# Substitutions in an antibody Fv modelled against a DUF302 protein

The target is a bacterial DUF302 domain-containing protein.

Target sequence: MSQFTFAVTSPEGFDATVARVTEALKDEGFGVLTTIDVAATLKAKLGLERSPYIILGACNPQFAHQALEAEPDIGALLPCNVVVREEAEGKVGVLFMDPAAVLGMVANPDVERLGNEVAAKLRRVAEALSA

Starting Fv, with heavy (HC) and light (LC) chains each numbered sequentially: VH: EVQLQQSGPELVQPGASVKISCKTSGYSFINLLIHWVKQSHGKSLEWIGGISLVNGKTSYKQSFKDKATLTVDKSSSTAYMELNSLTSEDSAVYYCATNPYLYWGQGTLVTVSA VL: DILLTQSPAILSVSPGERVSFSCRASQSVDIVLHWFQQRINGSPRLLIEYAKTLASGIPSRFSGSGSGTDFTLTINSVESEDIADYYCQQLSDTPYTFGSGTKLEIK

Structure prediction before any mutation:
Amino acid sequence: MSQFTFAVTSPEGFDATVARVTEALKDEGFGVLTTIDVAATLKAKLGLERSPYIILGACNPQFAHQALEAEPDIGALLPCNVVVREEAEGKVGVLFMDPAAVLGMVANPDVERLGNEVAAKLRRVAEALSA
Amino acid sequence: EVQLQQSGPELVQPGASVKISCKTSGYSFINLLIHWVKQSHGKSLEWIGGISLVNGKTSYKQSFKDKATLTVDKSSSTAYMELNSLTSEDSAVYYCATNPYLYWGQGTLVTVSA
Amino acid sequence: DILLTQSPAILSVSPGERVSFSCRASQSVDIVLHWFQQRINGSPRLLIEYAKTLASGIPSRFSGSGSGTDFTLTINSVESEDIADYYCQQLSDTPYTFGSGTKLEIK
Repeated sequence: MSQFTFAVTSPEGFDATVARVTEALKDEGFGVLTTIDVAATLKAKLGLERSPYIILGACNPQFAHQALEAEPDIGALLPCNVVVREEAEGKVGVLFMDPAAVLGMVANPDVERLGNEVAAKLRRVAEALSA
Repeated sequence: EVQLQQSGPELVQPGASVKISCKTSGYSFINLLIHWVKQSHGKSLEWIGGISLVNGKTSYKQSFKDKATLTVDKSSSTAYMELNSLTSEDSAVYYCATNPYLYWGQGTLVTVSA
Repeated sequence: DILLTQSPAILSVSPGERVSFSCRASQSVDIVLHWFQQRINGSPRLLIEYAKTLASGIPSRFSGSGSGTDFTLTINSVESEDIADYYCQQLSDTPYTFGSGTKLEIK
């Protein structure tokens, strides 16, 4: 597992997991602003078949506002991406961008505390989804 | 692998200043903020402050704002902490560590003797 | 400042025993609490991040639990190499305070 992510395995199927992730994010103040269906895109553009893989761009407006005030260029690292994907043996994984690690690249002490707070919220989302 | 190498032990007189270095090596997204921590003999760890290796921006615990000065040399990936107006209460081991504290330096012993 | 109170100050156990360390915060730190081990003459080593996540390379006999103000570090079967001081730290708000520590001794 990479240094900039954390992940859980969902006990439910792919579509049900996407719905649960969206609701759990909402409970922590995140709206899903963007969605990238990777499997559908690769099929449409290249004719490739692959297992389901979707990227959800999650945004907490309070976090986004504070981060942009502290670091105007931070938008290149936003929103907080959450991946839902089908893995080996039909398991469904949910992979989160770790804000504490990713925003640490910004190297701004004011953003550090904010990253820790947002990471706590996303880790609670992950716990709500775990098998 | 990320490593934090601190400068060696210091024996100094009261009223003097000392400057401790913390050189980072190895690549990691998480080692761009360097935190400094004090540990007096037989006592717990106390956060002093942090500094960005990228732009030198600092954050200090209020009690250390007049005691410690954090700086960086970006070209050498080295963070520094200067302690001024030393007293026996400043005798401690001082550590540097990365955010989120995955890597710690080996510590620098500062002894302030009469 | 957020005060972290660790108890007990000293734990004396036999090898193979289960041991638990307590850390209580003066106000909620959510799950932004980490646990460190410090062996004699060593630097602190991260054991647990975000209350319960085992850090890379840390043996599975270590585990963490808790949220808000009440946190526990557990070693399910103590080994001789676990002789050390154990500290909690919150990173919820500055200054990033540490607990007073718990010393683990092996009988």

Every structure and outcome here is a prediction, and none rests on a binding measurement.

## CDR-L1 and CDR-L3 along the target helix

The first mutant combines LC D30K and LC S92K. In the parent, LC Asp30 forms a salt bridge with target Arg124, while LC Ser92 only grazes target Arg113. The pair ranks far lower, and the parent stays. No reliable complex emerges from the modelling. Putting a positive charge opposite Arg124 is a plausible cause, though this mutant cannot separate the two lysines.

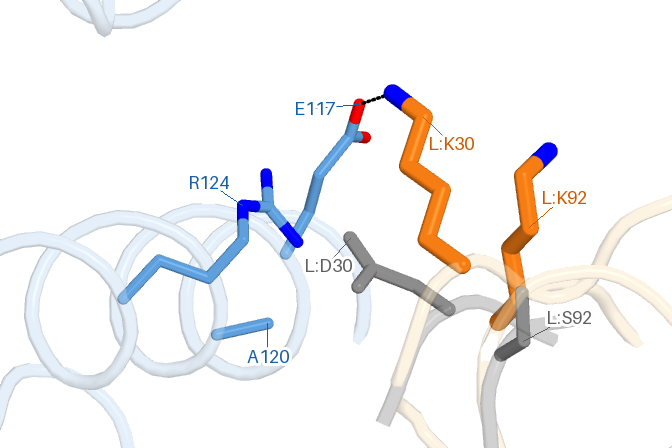
LC D30K and S92K near target Glu117, Ala120 and Arg124, with old side chains in gray, new ones in orange and target residues in blue. Throughout, dashed lines are the polar contacts of just the one model drawn; a bond that most other predictions lack is treated as absent in the text.

## CDR-H1 and the surface around target Pro109

HC L33F comes with LC S92N. HC Leu33 lies against target Ala107, Asn108, Pro109 and Glu112, and LC Ser92 again has only its light touch on Arg113. This is a much poorer predicted binder and is dropped. HC Phe33 keeps most of the packing but misses Asn108, and LC Asn92 merely brushes target Arg113 and Glu117. The hydrogen bond from HC Ser52 to target Ala107 disappears, as does the salt bridge from LC Asp93 to Arg113. Either substitution could be unsettling its neighbours.

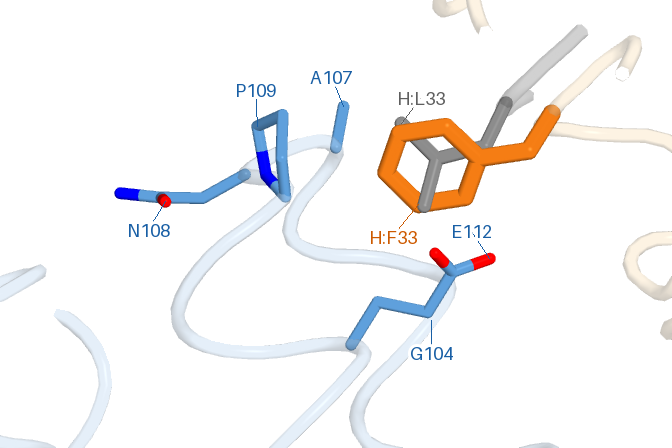
HC L33F beside target Ala107, Asn108, Pro109 and Glu112.

HC I30F and HC L33K replace an isoleucine resting on target Ala101 and that same leucine. Together they are predicted to be severely damaging, so neither is kept. The placement of the Fv becomes too uncertain to read contacts. Lysine might seem a partner for target Glu112, but it would also bring a charge against the nonpolar Ala107 and Pro109, and the bulkier HC Phe30 may add its own strain.

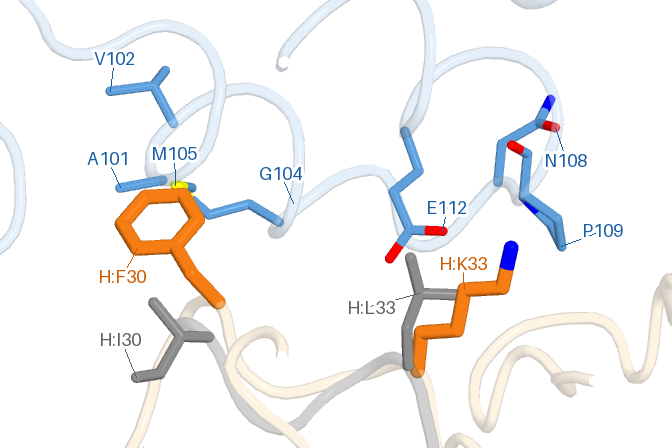
HC I30F and L33K, overlaid on the parent's pose, near target Ala101, Met105, Pro109 and Glu112.

The next mutant pairs HC L33Y with LC E49W, changing the leucine over target Pro109 and a framework glutamate that forms a salt bridge with target Arg123. It is expected to be a far weaker binder, and the parent stands. There is no dependable pose, but tryptophan necessarily gives up the charge pairing. HC Leu33 also looks hard to replace, although each of these mutants carries a second change.

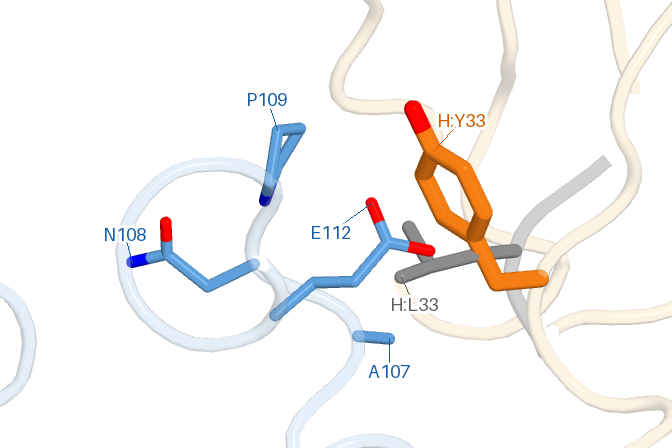
HC L33Y next to target Ala107, Asn108, Pro109 and Glu112.

## CDR-L2 over target Ala119 and Arg123

LC Y50D and LC K52R alter a tyrosine lying on target Ala119 and Arg123 and a lysine paired with target Glu127. The mutant ranks far below the parent and is discarded. It yields no trustworthy structure. Arginine preserves the charge at LC 52, so I suspect the aspartate, which could attract Arg123 but cannot cover a nonpolar helix face as a ring does.

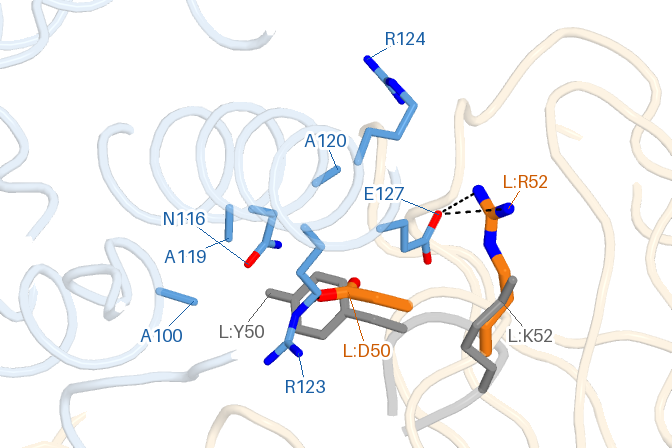
LC Y50D and K52R facing target Ala119, Arg123 and Glu127.

HC F29I with LC Y50A removes the phenyl ring against target Met105 along with the tyrosine ring over Ala119 and Arg123. The predicted damage is again large, and the parent is unchanged. The model finds no convincing way to dock this Fv. Smaller side chains probably leave both patches poorly covered, but the loss cannot be divided between them.

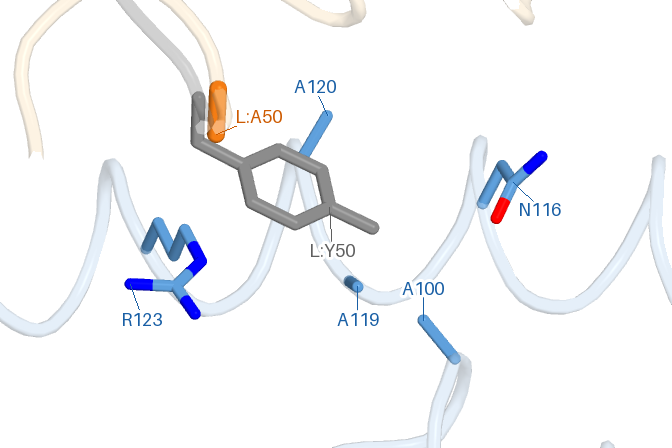
LC Y50A opposite target Ala119, Ala120 and Arg123.

## CDR-H2 and the target's 106–108 loop

HC S52L is combined with LC L91R. HC Ser52 touches target Ala107 and hydrogen bonds to its backbone, while LC Leu91 uses its own backbone to bond to target Asn116. A much weaker binder is expected, and the mutant is set aside. Its binding mode is unresolved. Leucine has no side-chain donor to replace the serine hydroxyl, which may matter beside an exposed loop backbone.

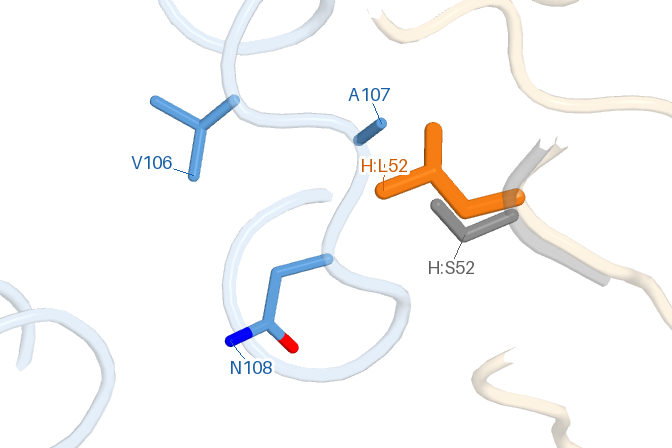
HC S52L, overlaid on the parent's pose, beside target Val106, Ala107 and Asn108.

HC S52T and LC I31F change that serine on Ala107 and an isoleucine sitting on target Ala120. This pair ranks far lower and is not carried forward. HC Thr52 still touches Ala107 but makes no hydrogen bond, despite its hydroxyl, and LC Phe31 lies on target Arg124 instead of Ala120. HC Leu33 comes away from Ala107 and Pro109, while CDR-H1 picks up target Gln3 and Phe4. The Fv seems to have shifted, perhaps to accommodate the extra bulk.

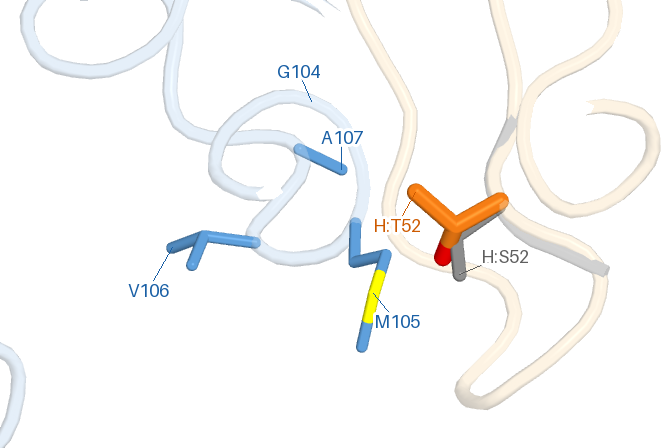
HC S52T near target Gly104, Met105, Val106 and Ala107, with the parent overlaid on the mutant's pose.

HC S52W with LC L91R revisits the serine bonded to target Ala107 and the leucine whose backbone meets target Asn116. The combination is predicted to be advantageous and becomes the parent. HC Trp52 hydrogen bonds to the backbone of target Gly104 and Val106 and spreads over Val106 through Pro109, plus Glu112. LC Arg91 simply retains the backbone bond. HC Leu33 gives up Ala107 and Pro109, and HC His35 loses its bond to Glu112.

Because the S52L mutant also carries L91R, the large gap between the two belongs to tryptophan versus leucine. The indole probably suits this loop by offering both a broad surface and an NH donor.

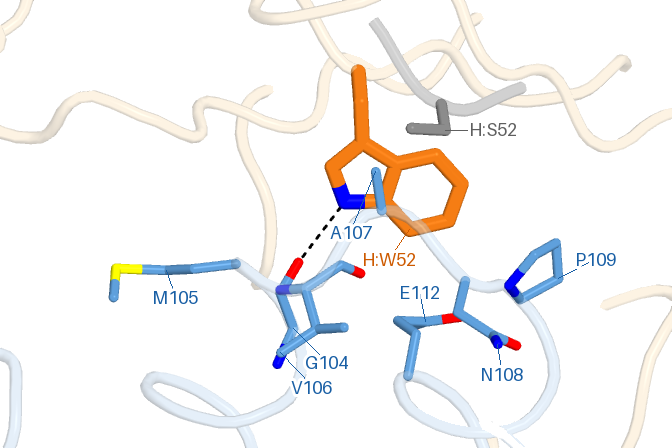
HC S52W against the target stretch from Gly104 to Pro109, and Glu112.

## CDR-H3 and CDR-L2 around target Ala100

HC P100Q and LC Y50F replace a proline with no consistent target contact and the tyrosine, which in this parent covers target Ala119, Ala120 and Arg123. The result is a better predicted binder, and both substitutions are kept. HC Gln100 reaches target Ala100 and Ala101 and hydrogen bonds to the Ala100 backbone. LC Phe50 keeps the tyrosine's contacts and adds Ala100, while LC Thr53 regains a bond to Arg123. A new polar contact and a better match to the alanines could both contribute.

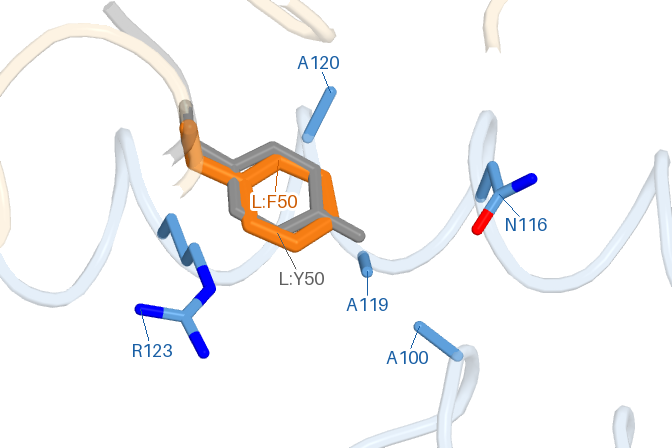
LC Y50F among target Ala100, Ala119, Ala120 and Arg123.

HC L33V and LC F50L shrink the leucine, now resting only on target Glu112, and the ring spanning target Ala100, Ala119, Ala120 and Arg123. The ranking falls far lower, so the parent is retained. HC Val33 leaves Glu112 and just skims target Gly104, while LC Leu50 no longer reaches Ala100 or Ala120. Hydrophobicity alone appears insufficient without the right reach and shape.

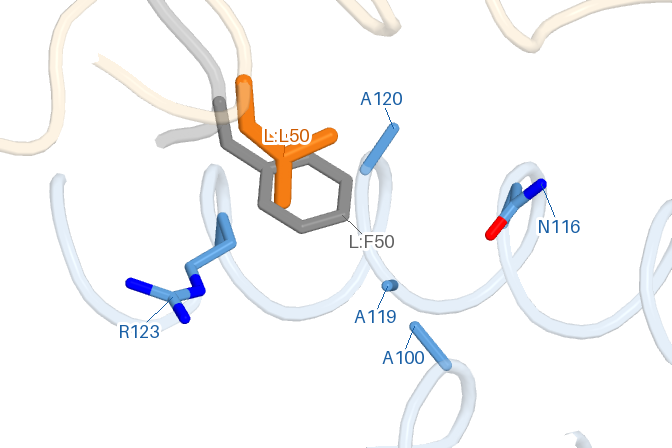
LC F50L near target Ala100, Ala119, Ala120 and Arg123.

HC N99M and HC Y103T involve marginal contacts: the asparagine brushes target Ala101, Gly104 and Met105, and the tyrosine target Gln3. The pair is predicted to be tolerated, ranking about level with the parent, which stays. HC Met99 settles against Ala101 and Gly104, and HC Thr103 makes no lasting contact. Either these positions matter little here, or a gain and a loss cancel.

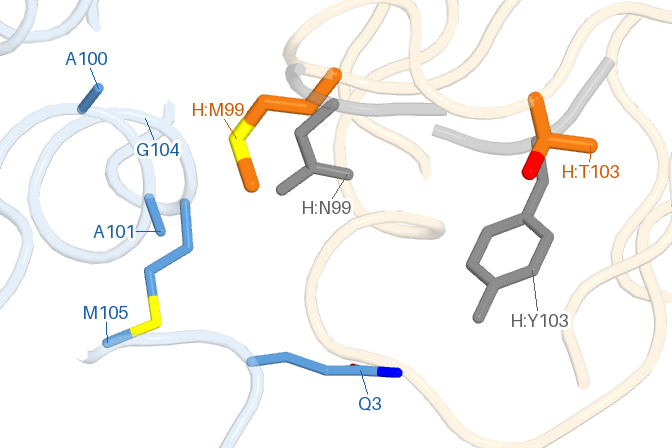
HC N99M and Y103T with target Gln3, Ala101, Gly104 and Met105.

LC F50Y and LC R91L restore the starting residues in place of the phenylalanine on the target's alanine patch and the arginine whose backbone bonds to target Asn116. This mutant ranks lower and is not adopted. LC Tyr50 misses Ala100, while LC Leu91 keeps the backbone bond. HC Phe29 also leaves target Met105, and LC Thr53 loses Arg123. So at least one of Phe50 and Arg91 seems to help. The contacts point to Phe50, but cannot exclude an indirect effect of the arginine.

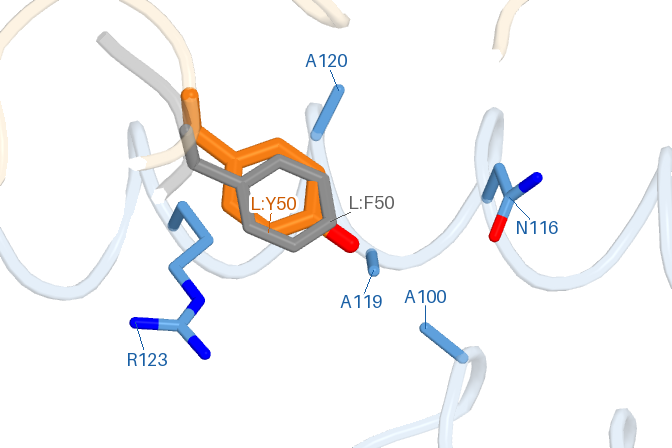
LC F50Y beside target Ala100, Ala119, Ala120 and Arg123.

## CDR-L3 around target Arg113

LC S92K and LC T94L replace two small polar residues that only graze target Arg113. The mutant is expected to be a stronger binder and takes over as parent. LC Lys92 makes a backbone hydrogen bond with Arg113 and lies against target Glu117, though without a modelled salt bridge. LC Leu94 covers target Pro109 and Arg113. LC Tyr96 gains a bond to target Asn116, while LC Thr53 loses its bond to Arg123.

The longer side chains probably fill out a loose part of the interface. Since S92K is accommodated here, D30K looks the likelier problem in the first mutant, although the backgrounds differ.

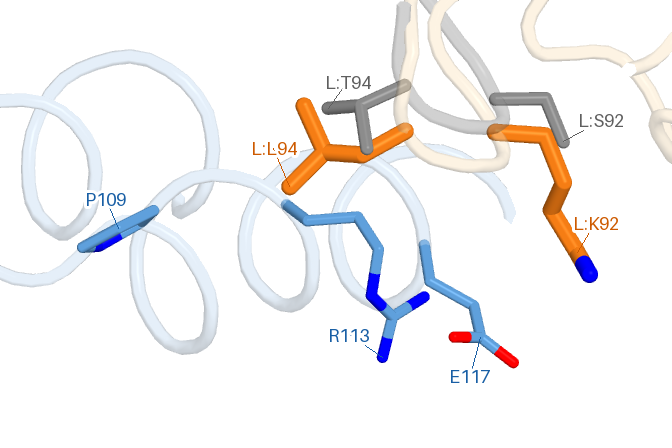
LC S92K and T94L alongside target Pro109, Arg113 and Glu117.

## The resulting Fv

The best design carries HC S52W and P100Q with LC Y50F, L91R, S92K and T94L. It ranks far higher than the starting Fv, and its interface is modelled with confidence.

Its sequence: VH: EVQLQQSGPELVQPGASVKISCKTSGYSFINLLIHWVKQSHGKSLEWIGGIWLVNGKTSYKQSFKDKATLTVDKSSSTAYMELNSLTSEDSAVYYCATNQYLYWGQGTLVTVSA VL: DILLTQSPAILSVSPGERVSFSCRASQSVDIVLHWFQQRINGSPRLLIEFAKTLASGIPSRFSGSGSGTDFTLTINSVESEDIADYYCQQRKDLPYTFGSGTKLEIK

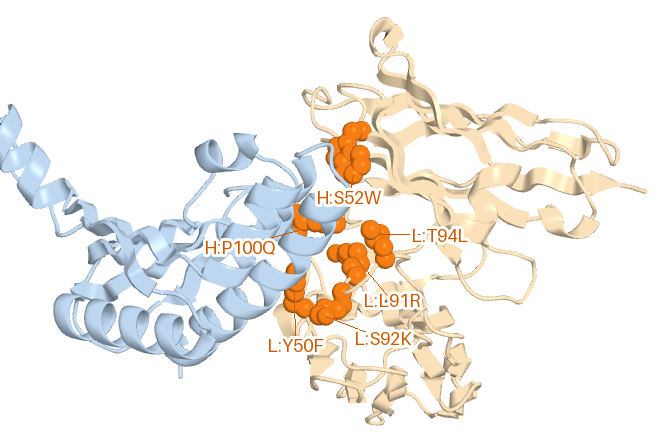
The whole final complex, with the target in pale blue, the Fv in pale orange and side chains that differ from the start as orange spheres.

## What this target wants from a binder

The predictions favor broad, shape-matched side chains on the target's nonpolar patches. The clearest case is tryptophan at HC 52, covering the target's 106–108 loop and bonding to nearby backbone. The others come from paired changes: phenylalanine at LC 50 over target Ala119, Ala120 and Arg123, glutamine at HC 100 against the Ala100–Ala101 backbone, and lysine and leucine at LC 92 and 94 along Pro109, Arg113 and Glu117. LC Arg91 is retained, but its own contribution is unresolved.

They also favor complementary charges along the helix, with LC Asp93, Glu49 and Asp30 facing target Arg113, Arg123 and Arg124, and LC Lys52 facing Glu127. LC Tyr96 supplies hydrogen bonds to target Glu112 and Asn116.

The changes to avoid, on the same predictions, are reversing or removing those charges, losing the ring at LC 50, putting leucine or threonine at HC 52, and replacing HC Leu33. All appear only in much lower-ranking mutants, though always alongside a second substitution.